# Editing a nanobody against a bacterial DUF2188 protein

The starting design was a 124-residue nanobody, modelled with its CDR3 loop lying along a strand of a bacterial DUF2188 domain-containing protein. Each effect came from comparing predicted interfaces, so structures and outcomes alike were computed, not measured.

Target: MTQRYYTLAVREDGVWAPQYGAYSRADVHEEMLDYAERHALKDLRIIVTGDGQAAIDAAIARLNAKRGAK

Starting design: QVQLQESGGGLVQAGGSLRLSCTVSGRTSSDYVLGWFRQAAGKGREFVAAMNWSGDRTYHTDSVKGRFTISKDSAKNTMYLQMNSLKPEDTAVYYCAHKDSGILTRDARRYDNWGQGTQVTVSS

Numbering ran sequentially along each chain, without an antibody scheme. The binder's Leu104 paired its backbone with target Gln19 and Gly21, and its Thr105 hydrogen-bonded to target Tyr5 and the Gly21 backbone. Neighbouring CDR3 side chains covered target Tyr20 and Tyr23, while CDR2 contributed Arg57 and Tyr59.

## CDR3 beside target Tyr20 and Tyr23

Candidate 1 was R106L. Binder Arg106 had hydrogen-bonded to target Tyr20 and lain against Asp27 in a salt bridge. The edit hurt predicted binding. No reliable pose emerged, but leucine probably lacked the reach and polar tip that suited this site.

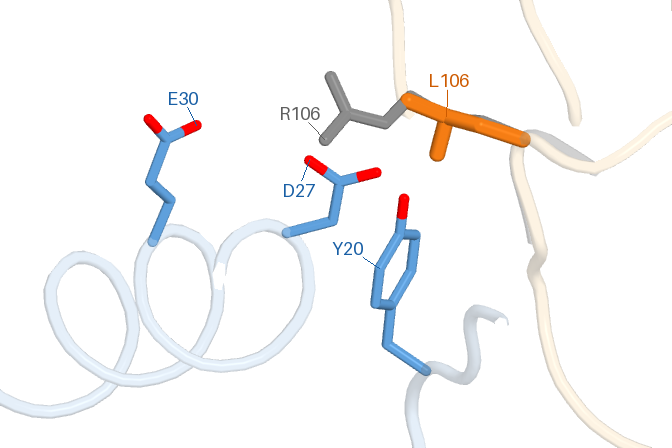
R106L overlaid on the earlier pose, with the old side chain gray, the new one orange, and target Tyr20, Asp27 and Glu30 blue. Each close-up shows one of several predicted models, with close polar atoms joined by dashes; the discussion ignores those that don't recur across predictions.

Candidate 2, D107M, replaced an aspartate that rested on target Tyr23 and hydrogen-bonded to its backbone. As long as it carried this edit, the binder was expected to underperform the working design. Its placement was uncertain; methionine, a poor acceptor, may have forfeited the hydrogen bond.

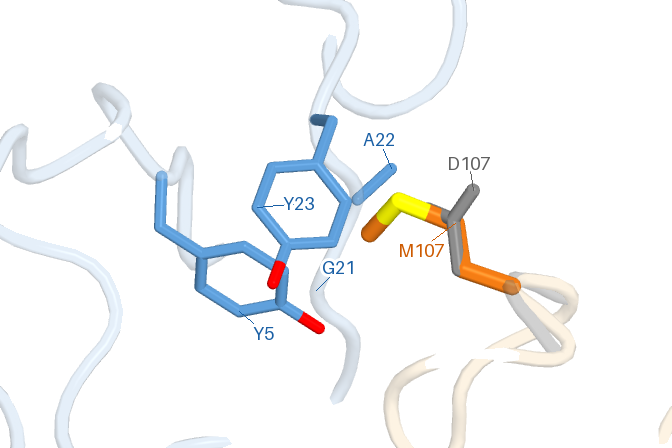
D107M overlaid on the earlier pose, near target Tyr5, Ala22 and Tyr23.

Candidate 3, D107G, removed that same aspartate from target Tyr23. With the working design as the baseline, it lowered predicted affinity. The pose was again unresolved, but both results were consistent with a need for an acceptor here.

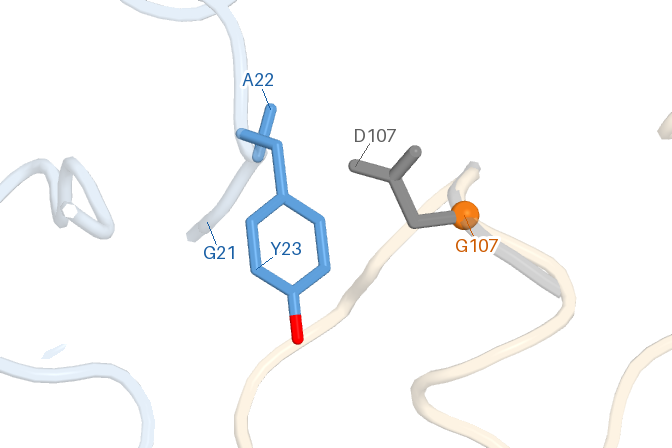
D107G overlaid on the earlier pose, near target Gly21, Ala22 and Tyr23.

## The target strand and its flanks

Candidate 4 combined I103L and R110E. Binder Ile103 had nestled against target Pro18 and Tyr20, while binder Arg110 lay on target Tyr5 and Tyr23 and bonded to the Asp51 backbone. For this variant, computed affinity declined, and no dependable pose was found. Glutamate could not donate arginine's hydrogen bond, a plausible cost, though neither edit was isolated.

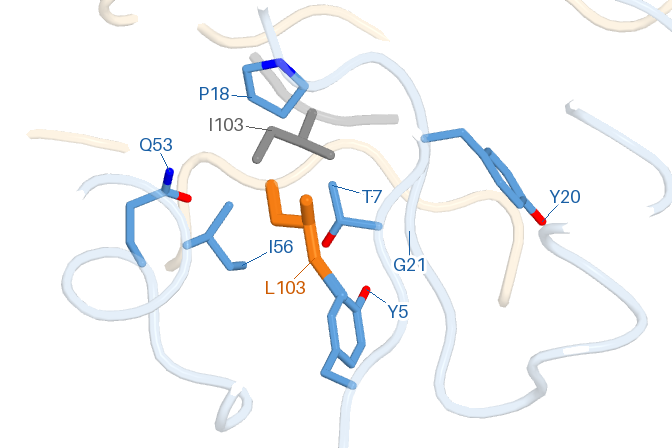
I103L among target Tyr5, Pro18, Tyr20 and Ile56.

Candidate 5 carried R57Y and L104Y. Binder Arg57 had formed a salt bridge with target Glu12 and hydrogen bonds with Gln19 and Tyr35; binder Leu104 had paired with the target strand. This binder was predicted to bind less avidly than the working design. Lost charge or added bulk could have been responsible, but there was no settled pose to consult.

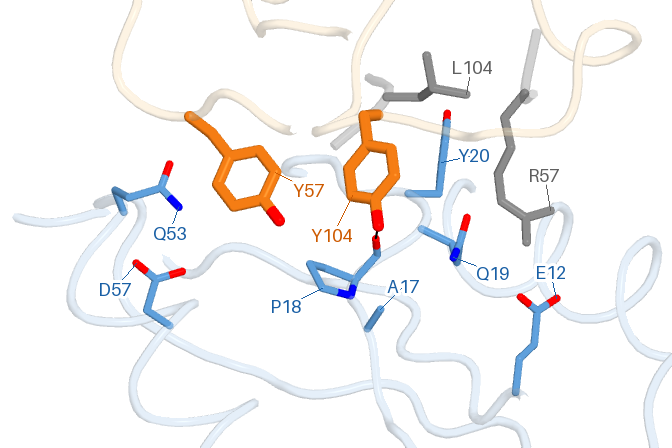
L104Y and R57Y with target Glu12, Gln19 and Tyr20.

Candidate 6 joined I103Y, at the contact with target Pro18 and Tyr20, to R109K. Binder Arg109 had leaned on target Tyr23 and hydrogen-bonded to Gln3. The predicted outcome was a complex of about unchanged stability, and the edits were not kept. Without a trustworthy pose, tolerance of both could not be told from offsetting effects.

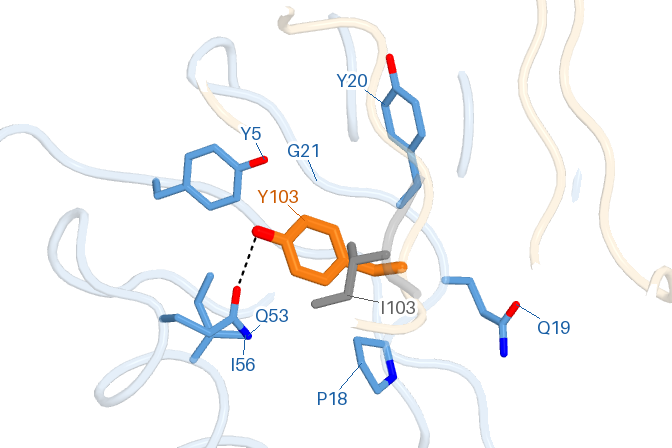
I103Y near target Pro18, Tyr20, Gln53 and Ile56.

Candidate 7 brought in D107E and R109H, changing two residues that had both touched target Tyr23. The pair hurt predicted binding and left the placement unclear. Histidine, shorter than arginine and mostly neutral, may have fitted poorly, although the effects were not separated.

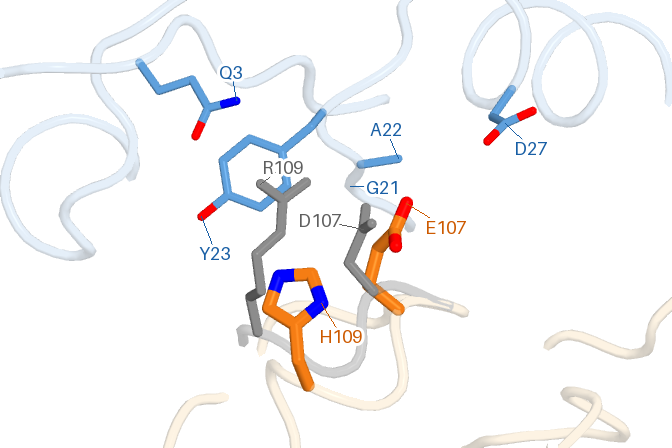
D107E and R109H with target Gln3, Tyr23 and Asp27.

Candidate 8 combined D31N and D107E. Binder Asp31, in CDR1, had no persistent target contact, while binder Asp107 held the backbone of target Tyr23. With both edits included, the binder was expected to outbind the working design, and it took over that role.

Binder Glu107 kept the hydrogen bond and rested on target Ala22 as well as Tyr23, though close to the like-charged Asp27. Binder Arg106 lost its hydrogen bond to target Tyr20. The broader packing may have helped, but D31N could have shared the credit.

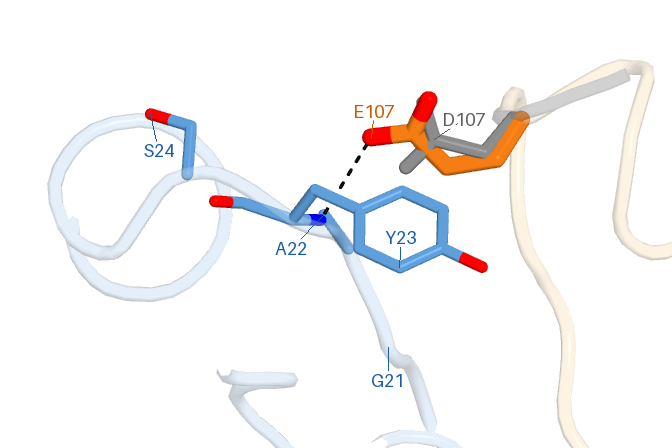
D107E beside target Gly21, Ala22, Tyr23 and Ser24.

Candidate 9 added G102P and I103V. Binder Gly102 had no lasting contact, and its neighbour Ile103 sat on target Pro18 and Tyr20. Against the new baseline, the pair lowered predicted affinity. The proline gained no contact and the valine kept the same partners, so a constrained loop or thinner packing might have been the cause.

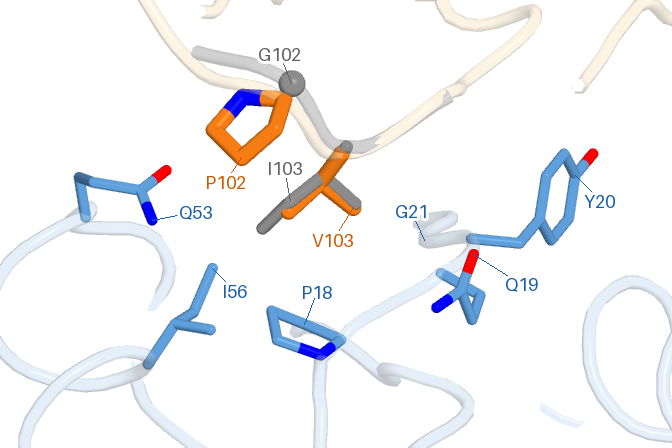
I103V and G102P near target Pro18, Gln19 and Tyr20.

## CDR2 and CDR3 around the target's tyrosines

Candidate 10 carried Y59N and L104F. In the working design both old residues touched target Tyr20, and the leucine also paired with the target strand. For this variant, predicted affinity improved, and both edits were carried forward.

Binder Asn59 hydrogen-bonded to target Glu31, while the phenylalanine reproduced leucine's contacts. Binder Arg106 settled against target Tyr20 and gave up its salt bridge to Asp27. The new hydrogen bond was a plausible source of the gain, though this comparison alone could not assign it.

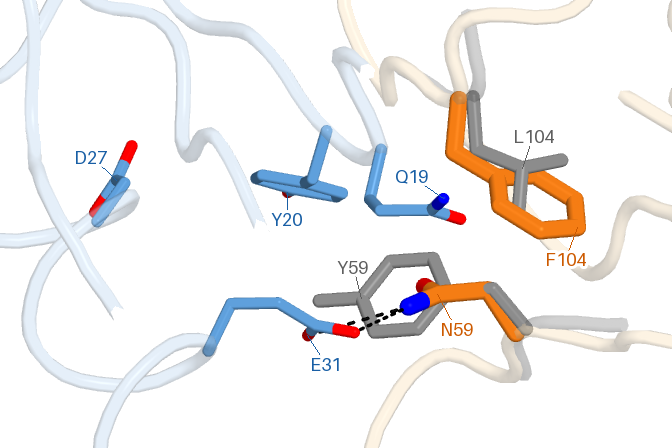
L104F and Y59N with target Gln19, Tyr20, Asp27 and Glu31.

Candidate 11, R109Y, replaced an arginine lying against target Tyr23. This binder was expected to bind far less avidly than the working design. It had no reliable pose; a rigid, neutral ring was perhaps a poor substitute for a flexible, positive chain beside an aromatic partner.

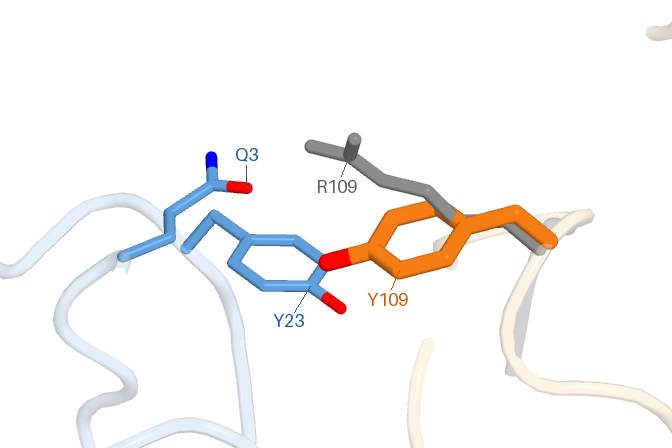
R109Y overlaid on the earlier pose, near target Gln3 and Tyr23.

Candidate 12 combined F104P and R109W. Binder Phe104 had paired with the target strand and touched its Tyr20, and binder Arg109 had covered target Tyr23. The computed outcome was a greatly destabilized complex, with no clear placement. Proline lacked the backbone NH used in strand pairing, and tryptophan put another ring at binder position 109, so either could have contributed.

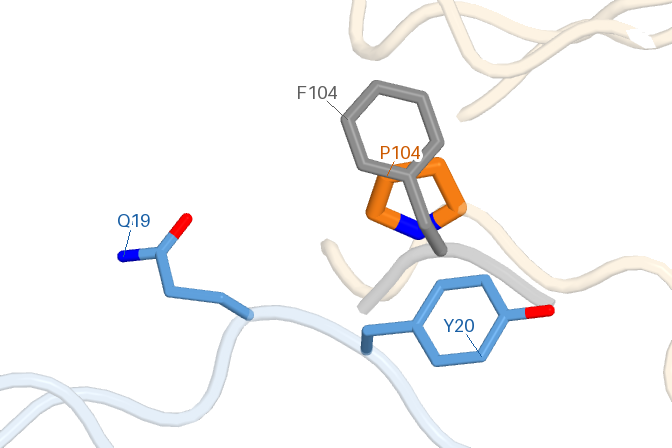
F104P overlaid on the earlier pose, beside target Gln19 and Tyr20.

Candidate 13 was F104V alone, at the residue bonded to target Gln19 and Gly21. It hurt predicted binding severely, and the pose was unresolved. Valine could in principle make the same backbone bonds, which suggested that side-chain length or branching mattered too.

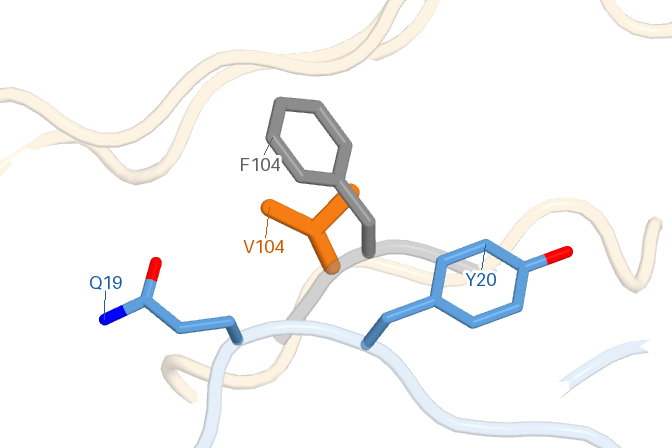
F104V beside target Gln19 and Tyr20.

Candidate 14, R106K, changed the arginine now resting on target Tyr20. As long as lysine stood there, the binder was predicted to underperform the working design. Lysine touched the same ring, so the contacts did not explain the drop. Together with R106L, it hinted that arginine's flat guanidinium group offered more than charge alone.

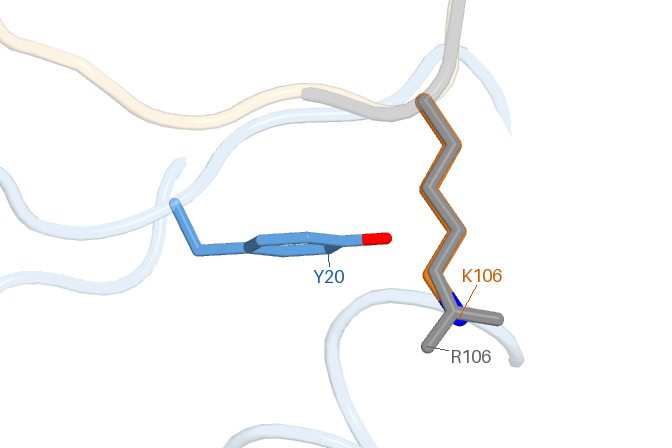
R106K beside target Tyr20.

Candidate 15, F104L, restored leucine where phenylalanine had paired with the target strand and leaned on its Tyr20. Relative to the working design, it raised predicted affinity and was kept. The backbone bonds persisted while the packing against target Tyr20 disappeared, so the contacts offered no clear reason. This binder differed from candidate 8 only by Y59N, which assigned the earlier gain to that edit.

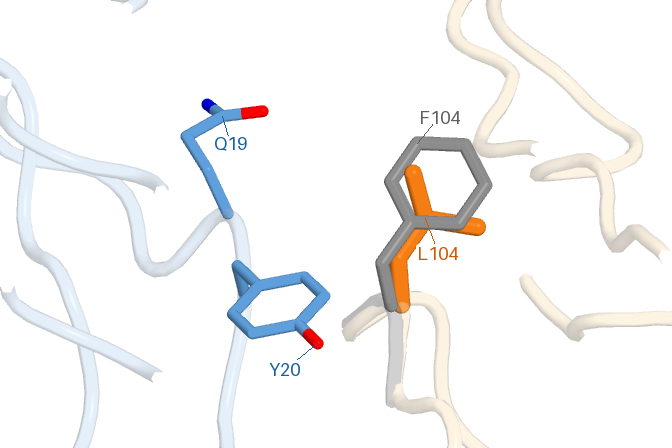
F104L beside target Gln19 and Tyr20.

## Along the CDR3 loop

Candidate 16, A108L, enlarged a binder alanine that had no consistent contact with the target. Computed affinity improved for this variant, and it became the working design. The leucine made no steady contact either, leaving the gain unexplained; an effect on loop shape was one possibility.

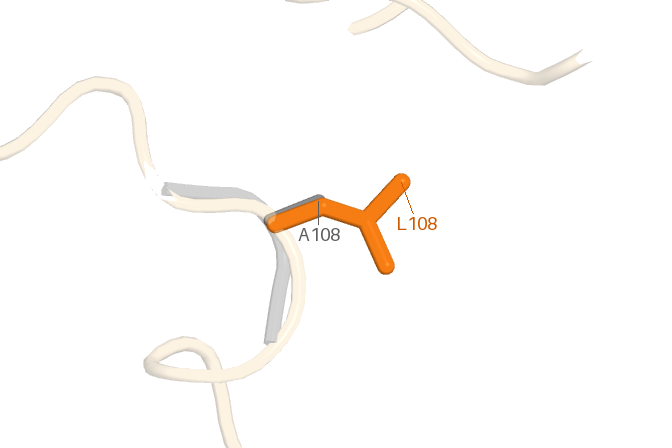
A108L, with no target residue near enough to draw.

Candidate 17 paired L104T with R110T. Binder Leu104 had held the target strand, while binder Arg110 lay across target Tyr5 and Tyr23, hydrogen-bonding to the latter and to the Asp51 backbone. This binder was predicted to bind much less avidly than the working design and could not be placed with confidence. Threonine shared valine's branching next to the backbone and lacked arginine's reach, so either edit might have been costly.

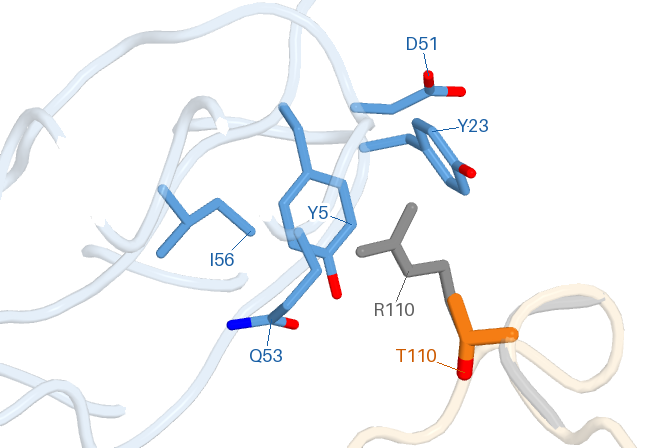
R110T overlaid on the earlier pose, near target Tyr5, Tyr23 and Asp51.

Candidate 18, I103V, trimmed the isoleucine seated on target Pro18 and Tyr20. The predicted outcome was a less stable complex, so isoleucine stayed. Valine reached both partners but, being a carbon smaller, probably filled the space less well. The edit was thus unfavorable even without G102P.

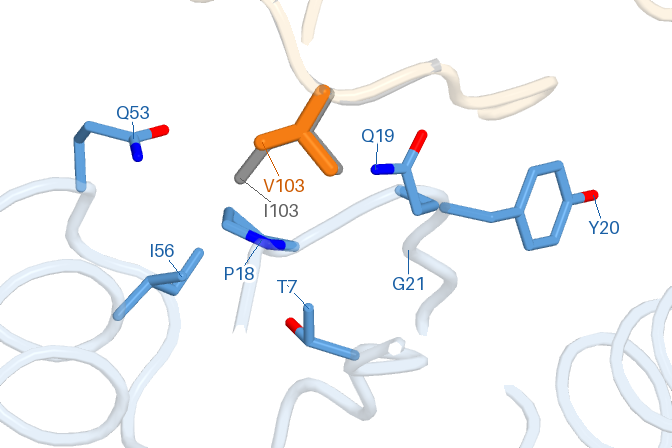
I103V among target Thr7, Pro18, Tyr20 and Ile56.

## The whole interface

The best design was candidate 16, carrying D31N, Y59N, D107E and A108L. Its predicted binding was far better than that of the start, and its interface was modelled with confidence.

Final design: QVQLQESGGGLVQAGGSLRLSCTVSGRTSSNYVLGWFRQAAGKGREFVAAMNWSGDRTNHTDSVKGRFTISKDSAKNTMYLQMNSLKPEDTAVYYCAHKDSGILTRELRRYDNWGQGTQVTVSS

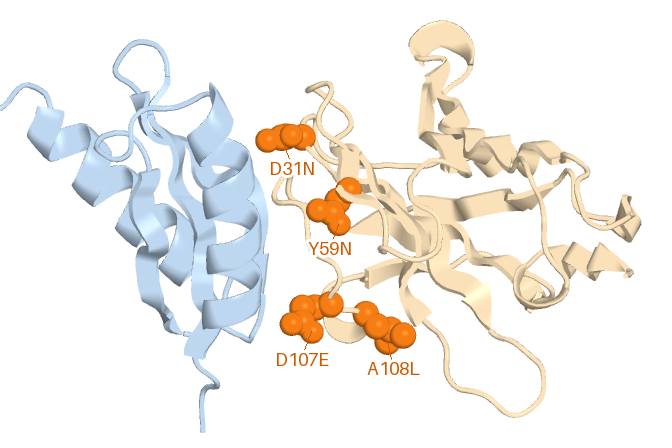
The final complex, with the target pale blue, the binder pale orange, and side chains that differ from the start as orange spheres.

The predictions favored a CDR3 paired backbone to backbone with target Gln19 and Gly21, with leucine at binder position 104. On either side, binder Ile103 supplied hydrophobic bulk against target Pro18 and Tyr20, and the unedited Thr105 supplied hydrogen bonds. Around target Tyr23, they favored an acidic acceptor at binder position 107 and long, positive side chains at 109 and 110, although 110 was only ever changed alongside another position. Arginine also remained preferable at binder position 106, despite having no steady contact in the final model.

In CDR2, the favored residue at 59 was a small amide bonding to target Glu31, with Arg57 retained against target Gln19 and Tyr35. Binder Leu108 helped without a steady target contact, while the contribution of binder Asn31 was never isolated. The predictions argued against shortening binder Ile103, removing the acceptor at 107, or placing an aromatic ring at 109. At 104 they disfavored valine and phenylalanine and, on the weaker evidence of paired edits, proline, threonine and tyrosine.